Mutations in a nanobody modelled against a Sel1 repeat domain-containing protein

The target is a Sel1 repeat domain-containing protein from Gigaspora margarita.

Target sequence, possibly a single domain: MGNDAGTFNVGLCYKLGTGVEKDEKKAFEYYKKSAEMGVADGMYYVGEFYRLGIVVEKNIDIAFEWYPLLNHILVIEQNMNFFNGYHMINLKILKR

Starting nanobody, numbered sequentially like the target: EVQLVESGGGLVQPGGSLRLSCAASGRTISTYLVGWFRQAPGQEREFVALIFARTGSTDYSDSAKGRFTISRDNAKNTVYLQMNSLKPEDTGVYFCAANDRGLPGYAYWGQGTQVTVSS

This is the structural model for those sequences.
Amino acid sequence: MGNDAGTFNVGLCYKLGTGVEKDEKKAFEYYKKSAEMGVADGMYYVGEFYRLGIVVEKNIDIAFEWYPLLNHILVIEQNMNFFNGYHMINLKILKR
Amino acid sequence: EVQLVESGGGLVQPGGSLRLSCAASGRTISTYLVGWFRQAPGQEREFVALIFARTGSTDYSDSAKGRFTISRDNAKNTVYLQMNSLKPEDTGVYFCAANDRGLPGYAYWGQGTQVTVSS
């Protein structure tokens, strides 16, 4: 196995500008590599780039495909958000 | 739990084609993000292609794009990797793997099928 966690960490360095000049396009490229190998942090950040339209065209449906933790959390939260009073707003945002 | 069995590997000449199969049992394959990976002797395992559970959208490594196609047949509970224009660099053991969105990473792996591209 390659250094998949290290690949994510390189992406984070470009995102934050740690040891390199900040570069969100390179951050995305490294996050994407780590995500393809199943690294949860990489999948999450690829999802965030699609959700927010950073480097890529905003696309909530693609973001949903990439979020391992958010998809799991969203299924649980959708079932539990009824107690918090945010159920319908959260569903509309996620489905957009 | 899902069980995955790869098949379809073999010896092929450069420029040739192979279709790999990843047959699933125990659970419906379409509920998983499924990936193909490969590993050459002495090398790290590398990503080849994936297919998403809900949409069936696909993604490819740079080395696979344009030559390989991942697809899914829900009736046969099987994911395929069509490999065209094969090169000696494609030699290795090919694994399919399933990502259960409730678990981190690819939790389920097949045993692999050997692909050898040589004249």

All structures and binding effects here are model predictions, and experiments might show otherwise.

The first variant combines L50I and R54E in CDR2, where Leu50 rests against target Trp66 and Arg54 forms a salt bridge with target Glu65. By the model, it is less likely to bind than the starting design, which remains the current lead. No reliable pose emerges. A glutamate facing Glu65 would be expected to repel it, but that effect cannot be separated from the change at position 50.

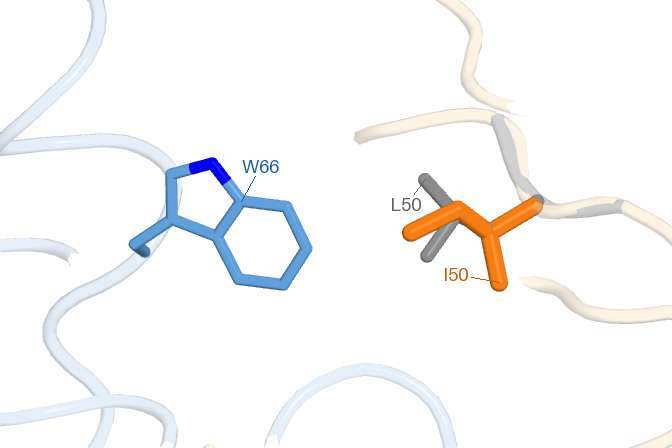
L50I near target Trp66, overlaid on the earlier pose, with the old side chain gray, the new one orange and target residues blue. Here and below, any dashes link polar atoms that lie close in one sampled model; the discussion ignores those that don't recur across predictions.

D59I replaces CDR2 Asp59, which pairs with target Lys32 but also lies near the like-charged target Glu36. The model rates this variant less likely to bind and cannot place it with confidence, so Asp59 stays. Isoleucine removes the repulsion but offers neither charged neighbour a polar partner, which may be the greater cost.

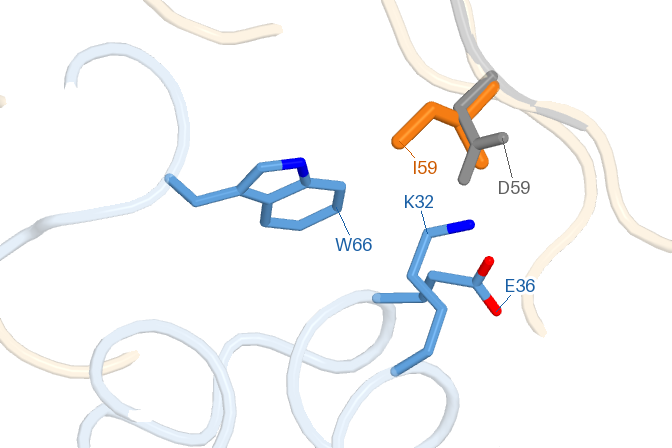
D59I overlaid on the earlier pose, beside target Lys32, Glu36 and Trp66.

In CDR3, R101K and Y106D come together. Arg101 hydrogen-bonds to the target backbone at Phe64, Glu65 and Tyr67, while Tyr106 lies against target Met37 and Gly38. Binding is predicted to be less likely, and both mutations are dropped. The pose is uncertain. Lysine lacks arginine's broad array of hydrogen-bond donors and aspartate lacks tyrosine's packing surface, so either could be responsible.

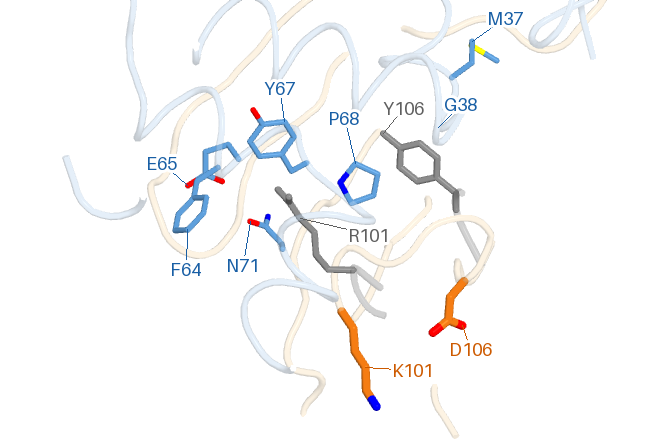
R101K and Y106D overlaid on the earlier pose, with target Met37, Gly38, Phe64, Glu65 and Tyr67.

N99R lengthens CDR3 Asn99, which only grazes target Met43. This variant is more likely to bind, by the model, and becomes the current lead. Arg99 packs against Met43 and hydrogen-bonds to the backbone of target Ala35, suggesting that it spans a gap asparagine cannot. The pose also shifts: binder Asp59 meets target Trp66, binder Gly102 forms a backbone hydrogen bond with target Leu69, and binder Tyr106 leaves target Gly38.

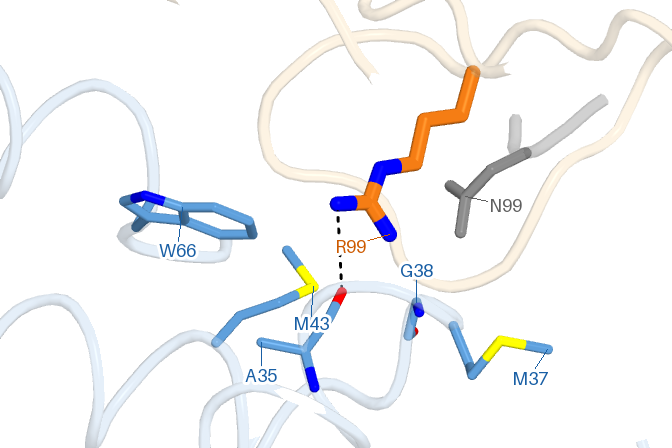
N99R with target Ala35, Met37, Gly38, Met43 and Trp66.

L50F puts an aromatic ring in place of the leucine touching target Trp66. The model finds it less likely to bind than the current lead, and Leu50 is retained. There is no dependable pose to interpret, though the space beside Trp66 may be too tight for a larger, more rigid side chain.

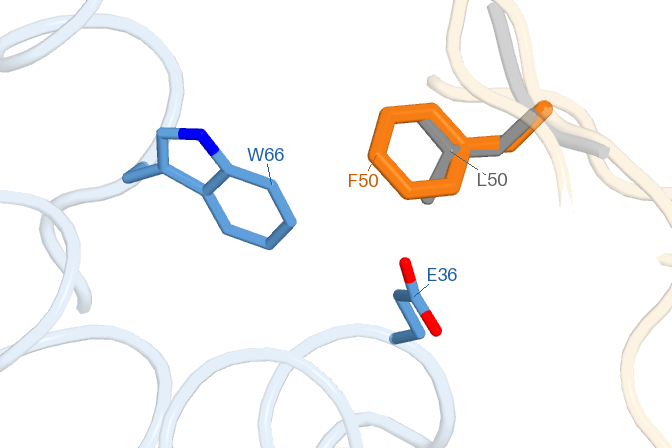
L50F with target Glu36 and Trp66.

R99Y exchanges the arginine that reaches target Ala35 and Met43 for tyrosine. Predicted binding becomes far less likely, so Arg99 stays. The model settles on no clear arrangement of the complex. Since arginine outperforms both asparagine and tyrosine here, the site plausibly rewards flexible reach or positive charge more than bulk.

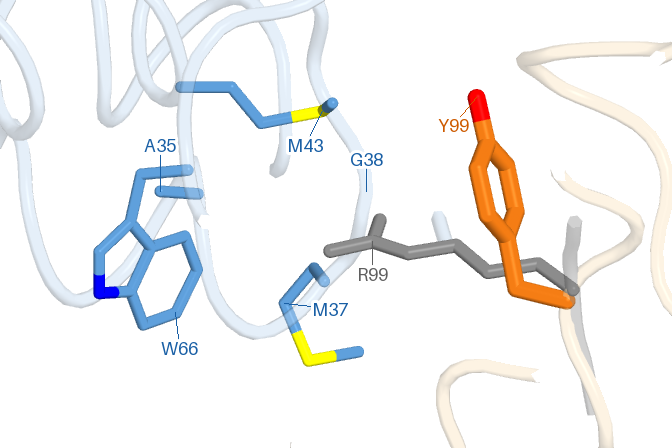
R99Y overlaid on the earlier pose, near target Ala35 and Met43.

D59N neutralizes the aspartate that pairs with target Lys32 and now touches target Glu36 and Trp66. The model judges the variant more likely to bind, and the mutation is carried forward. Asn59 hydrogen-bonds to both Lys32 and Glu36, so it probably relieves the repulsion while keeping the polar contacts that isoleucine cannot make. Elsewhere, binder Leu50 and Tyr106 gain packing on target Glu36 and Gly38, respectively. Binder Arg99 bonds to the backbone of target Pro68, while binder Gly102 loses its bond to target Leu69.

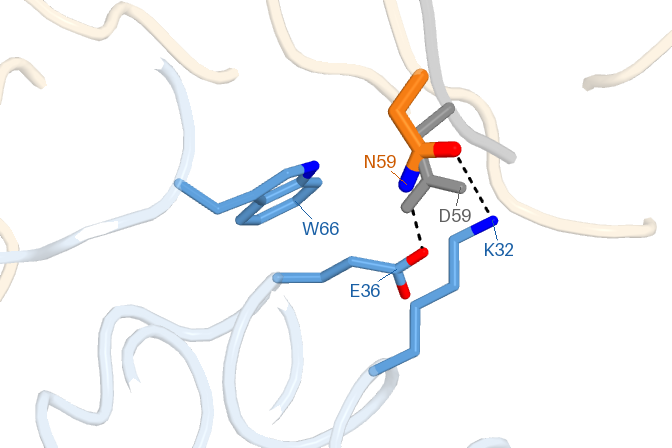
D59N with target Lys32, Glu36 and Trp66.

R54Q and D100S alter two charged binder residues: Arg54 forms a salt bridge with target Glu65, and CDR3 Asp100 forms one with target Arg96. The pair is less likely to bind, by the model, and is set aside. In a shifted pose, Gln54 makes a backbone hydrogen bond with Glu65, and Ser100 has no lasting contact. CDR3 makes new contacts, including binder Pro104 against target Ala40, but these apparently do not offset the lost charge pairs. The share of each mutation is unknown.

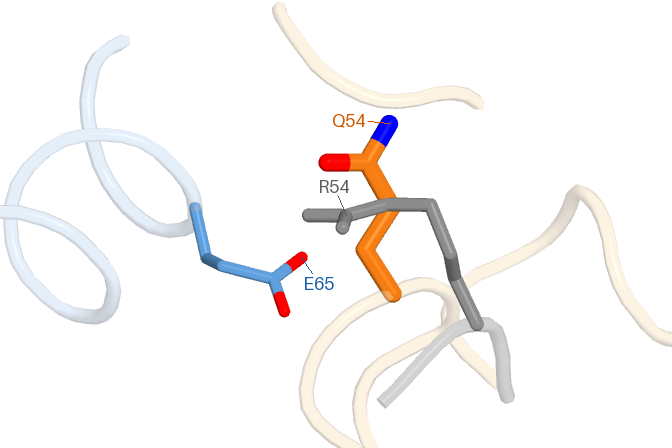
R54Q near target Glu65, with the earlier binder overlaid on the new pose.

S57R enlarges CDR2 Ser57, which makes only faint contact with target Glu65. The resulting design is predicted to be more likely to bind and takes over as the current lead. Arg57 forms a salt bridge with Glu65 and lies along both it and target Ile62, while binder Arg101 gains contacts with the Glu65 backbone and target Pro68. Arginine probably suits this spot because its long stem packs while its tip complements the acid.

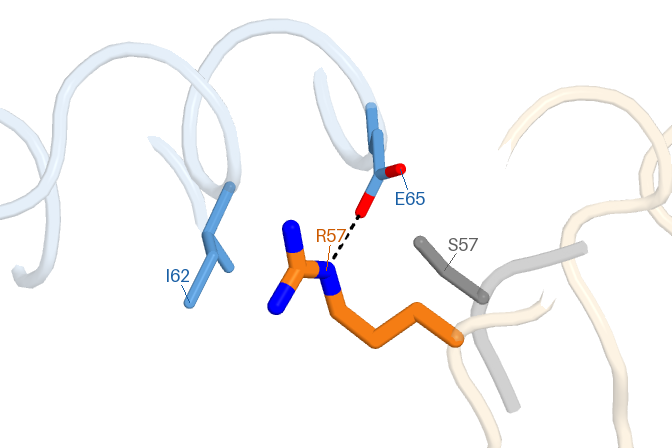
S57R with target Ile62 and Glu65.

L50E introduces an acid where Leu50 touches target Glu36 and Trp66. By the model, this variant is far less likely to bind, and leucine is kept. No trustworthy pose is available, but a carboxylate here would probably be partly buried against Trp66 and repelled by Glu36. Together with L50F, this suggests a need for a nonpolar side chain of moderate size.

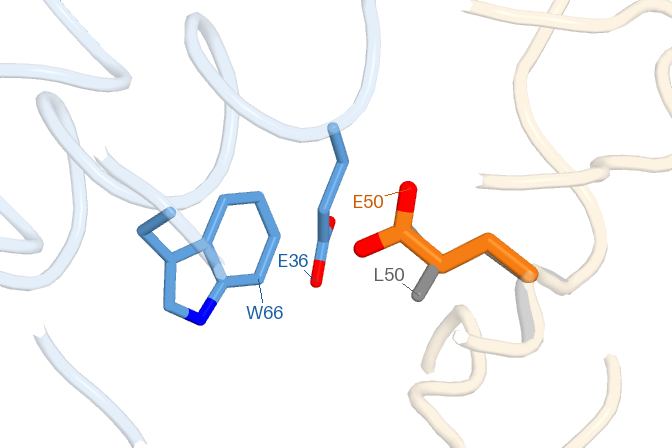
L50E overlaid on the earlier pose, beside target Glu36 and Trp66.

R101V shortens the arginine that bonds to the target backbone at Phe64, Glu65 and Tyr67 and lies across target Pro68, Leu69 and Leu70. The model makes binding less likely, so the current lead stands. Val101 touches only Glu65, and the pose moves, bringing binder framework Lys65 near the like-charged target Lys32. The likely cause is that valine's side chain can neither reach as far nor donate hydrogen bonds.

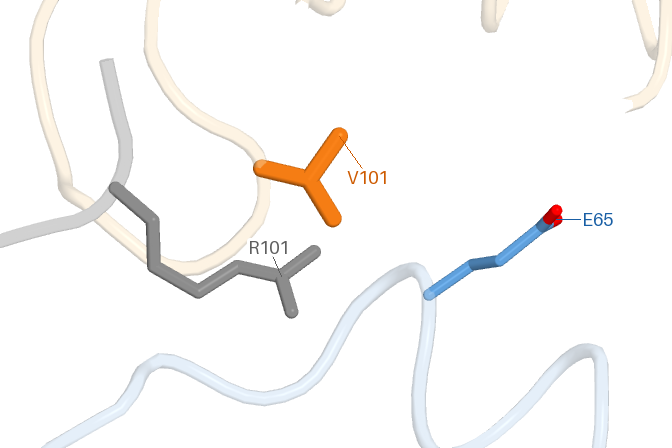
R101V near target Glu65, with the earlier binder overlaid on the new pose.

T55S in CDR2 is paired with L103S in CDR3. Thr55 hydrogen-bonds to and packs against target Glu65, whereas Leu103 has no consistent target contact. This variant is more likely to bind in the model, and both mutations enter the current lead. Ser55 keeps the hydrogen bond, and Ser103 likewise finds no regular partner. Binder Asn59 picks up contacts with target Lys32 and Trp66, while binder Leu50 leaves target Glu36 and binder Arg101 loses its bond to the Glu65 backbone. These exchanges do not clearly explain the gain, and neither mutation can be credited alone.

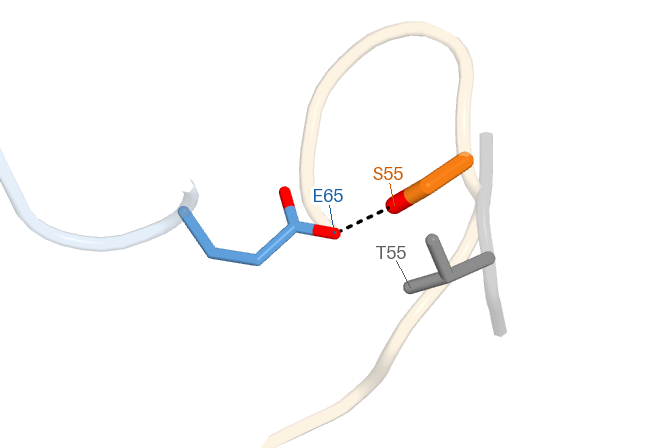
T55S with target Glu65.

G102L adds a side chain to CDR3 Gly102, whose backbone now hydrogen-bonds to that of target Pro68. Binding is computed to be less likely, and glycine stays. Leu102 lacks that bond and only brushes target Leu69 and Arg96. Binder Arg99 and Arg101 gain bonds to the target backbone, but binder Asn59 loses its contact with target Trp66. Glycine may allow a close approach of the loop that leucine hinders.

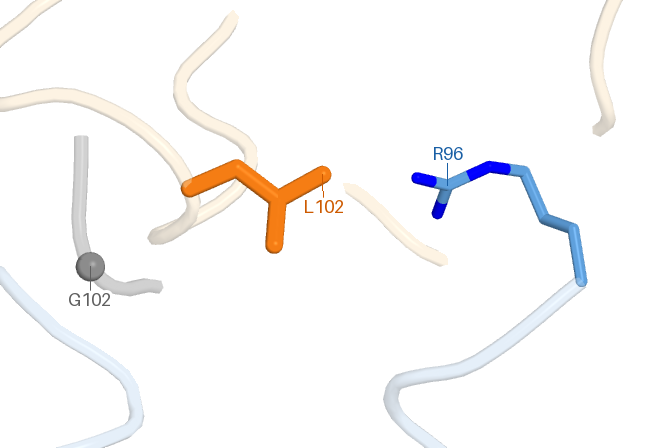
G102L near target Arg96, with the earlier binder overlaid on the new pose.

N59Y replaces the asparagine that hydrogen-bonds to target Lys32 and Glu36 and touches target Trp66. The model rates it about as likely to bind as the current lead, which keeps Asn59. Tyr59 bonds to Glu36 and packs against Glu36 and Trp66, so added packing may balance the missing bond to Lys32. Across the residues tried, this position seems to prefer an uncharged side chain that can hydrogen-bond.

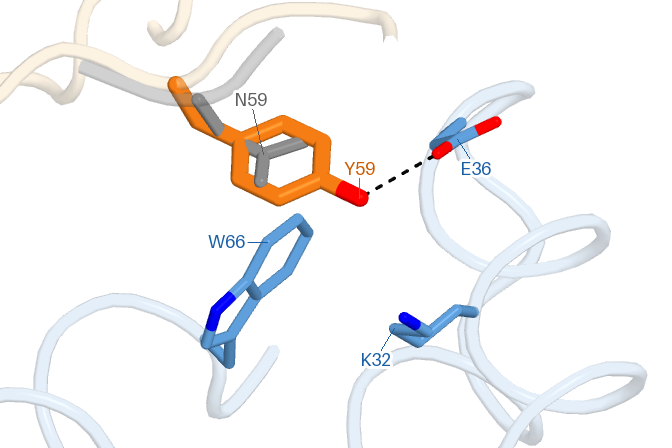
N59Y with target Lys32, Glu36 and Trp66.

R101N and G105S both fall in CDR3. Arg101 bonds to the backbone of target Tyr67 and covers target Pro68, Leu69 and Leu70, while Gly105 scarcely reaches target Gly38. The variant is less likely to bind, by the model, and is not adopted. Asn101 bonds to the Leu70 backbone but packs only against Leu69, and Ser105 remains marginal. Reduced coverage at position 101 is a plausible cause, consistent with R101V, although G105S may contribute.

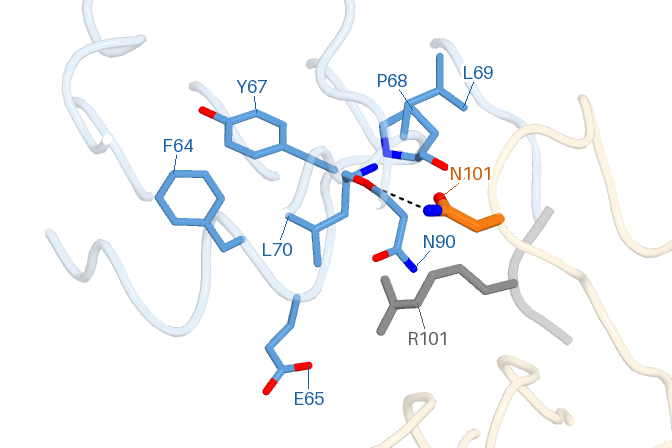
R101N with target Tyr67, Pro68, Leu69 and Leu70.

F52Y adds a hydroxyl to CDR2 Phe52, which sits against target Glu65 and Trp66. The prediction is that this variant is less likely to bind, and Phe52 remains. Tyr52 gains a hydrogen bond to Trp66 and contact with target Ile62, but the pose shifts, and binder Ser55 and Arg57 lose their hydrogen bond and salt bridge to Glu65. The local gain appears to cost more valuable contacts nearby.

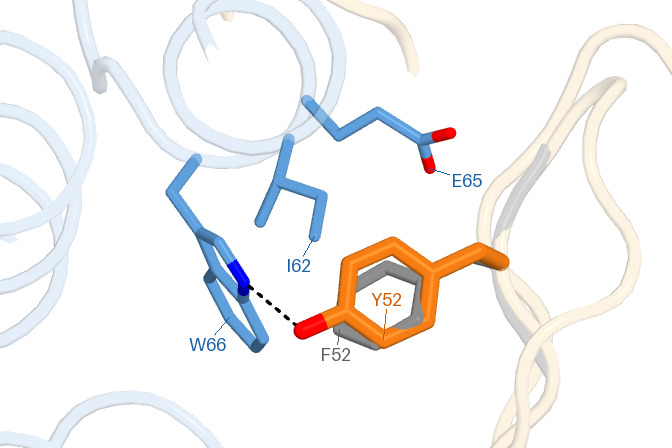
F52Y near target Ile62, Glu65 and Trp66, with the earlier binder overlaid on the new pose.

The best design overall carries T55S, S57R, D59N, N99R and L103S. By the model, it is far more likely to bind than the starting nanobody, and its interface is predicted with confidence.

Final sequence: EVQLVESGGGLVQPGGSLRLSCAASGRTISTYLVGWFRQAPGQEREFVALIFARSGRTNYSDSAKGRFTISRDNAKNTVYLQMNSLKPEDTGVYFCAARDRGSPGYAYWGQGTQVTVSS

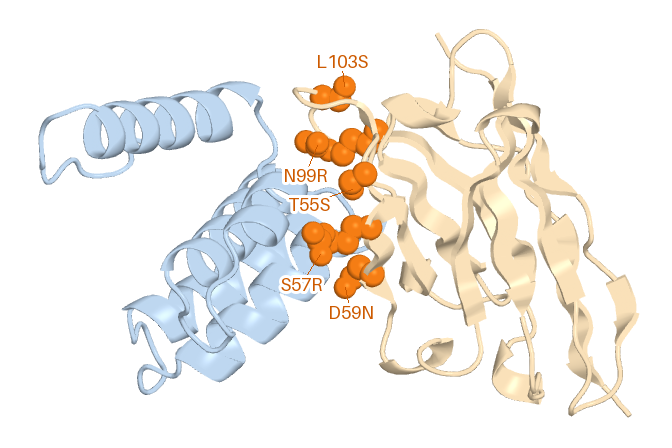
The whole final complex, with the target pale blue, the binder pale orange and side chains that differ from the start as orange spheres.

For this target, the predictions favor a CDR2 that meets target Trp66 with nonpolar side chains, Leu50 and Phe52, and target Glu65 with a small hydroxyl and a positive charge, Ser55 and Arg57. Binder position 59 does best with a neutral hydrogen-bonding residue, asparagine or tyrosine, near target Lys32 and Glu36. In CDR3, the predictions favor long arginines, with Arg99 against target Met43 and Arg101 along the target loop from Tyr67 to Leu70, followed by Gly102 for a backbone bond to target Pro68. The binder aromatics Phe37, Phe47 and Tyr106 cover target Glu36 to Gly38, although none is varied alone.

The predictions disfavor an acid or a larger ring at binder position 50, isoleucine or aspartate at 59, tyrosine at 52 or 99, a short side chain at 101 and bulk at 102. Removing the charge pairs at binder positions 54 and 100 also looks unfavorable, though that evidence comes only from combined mutations.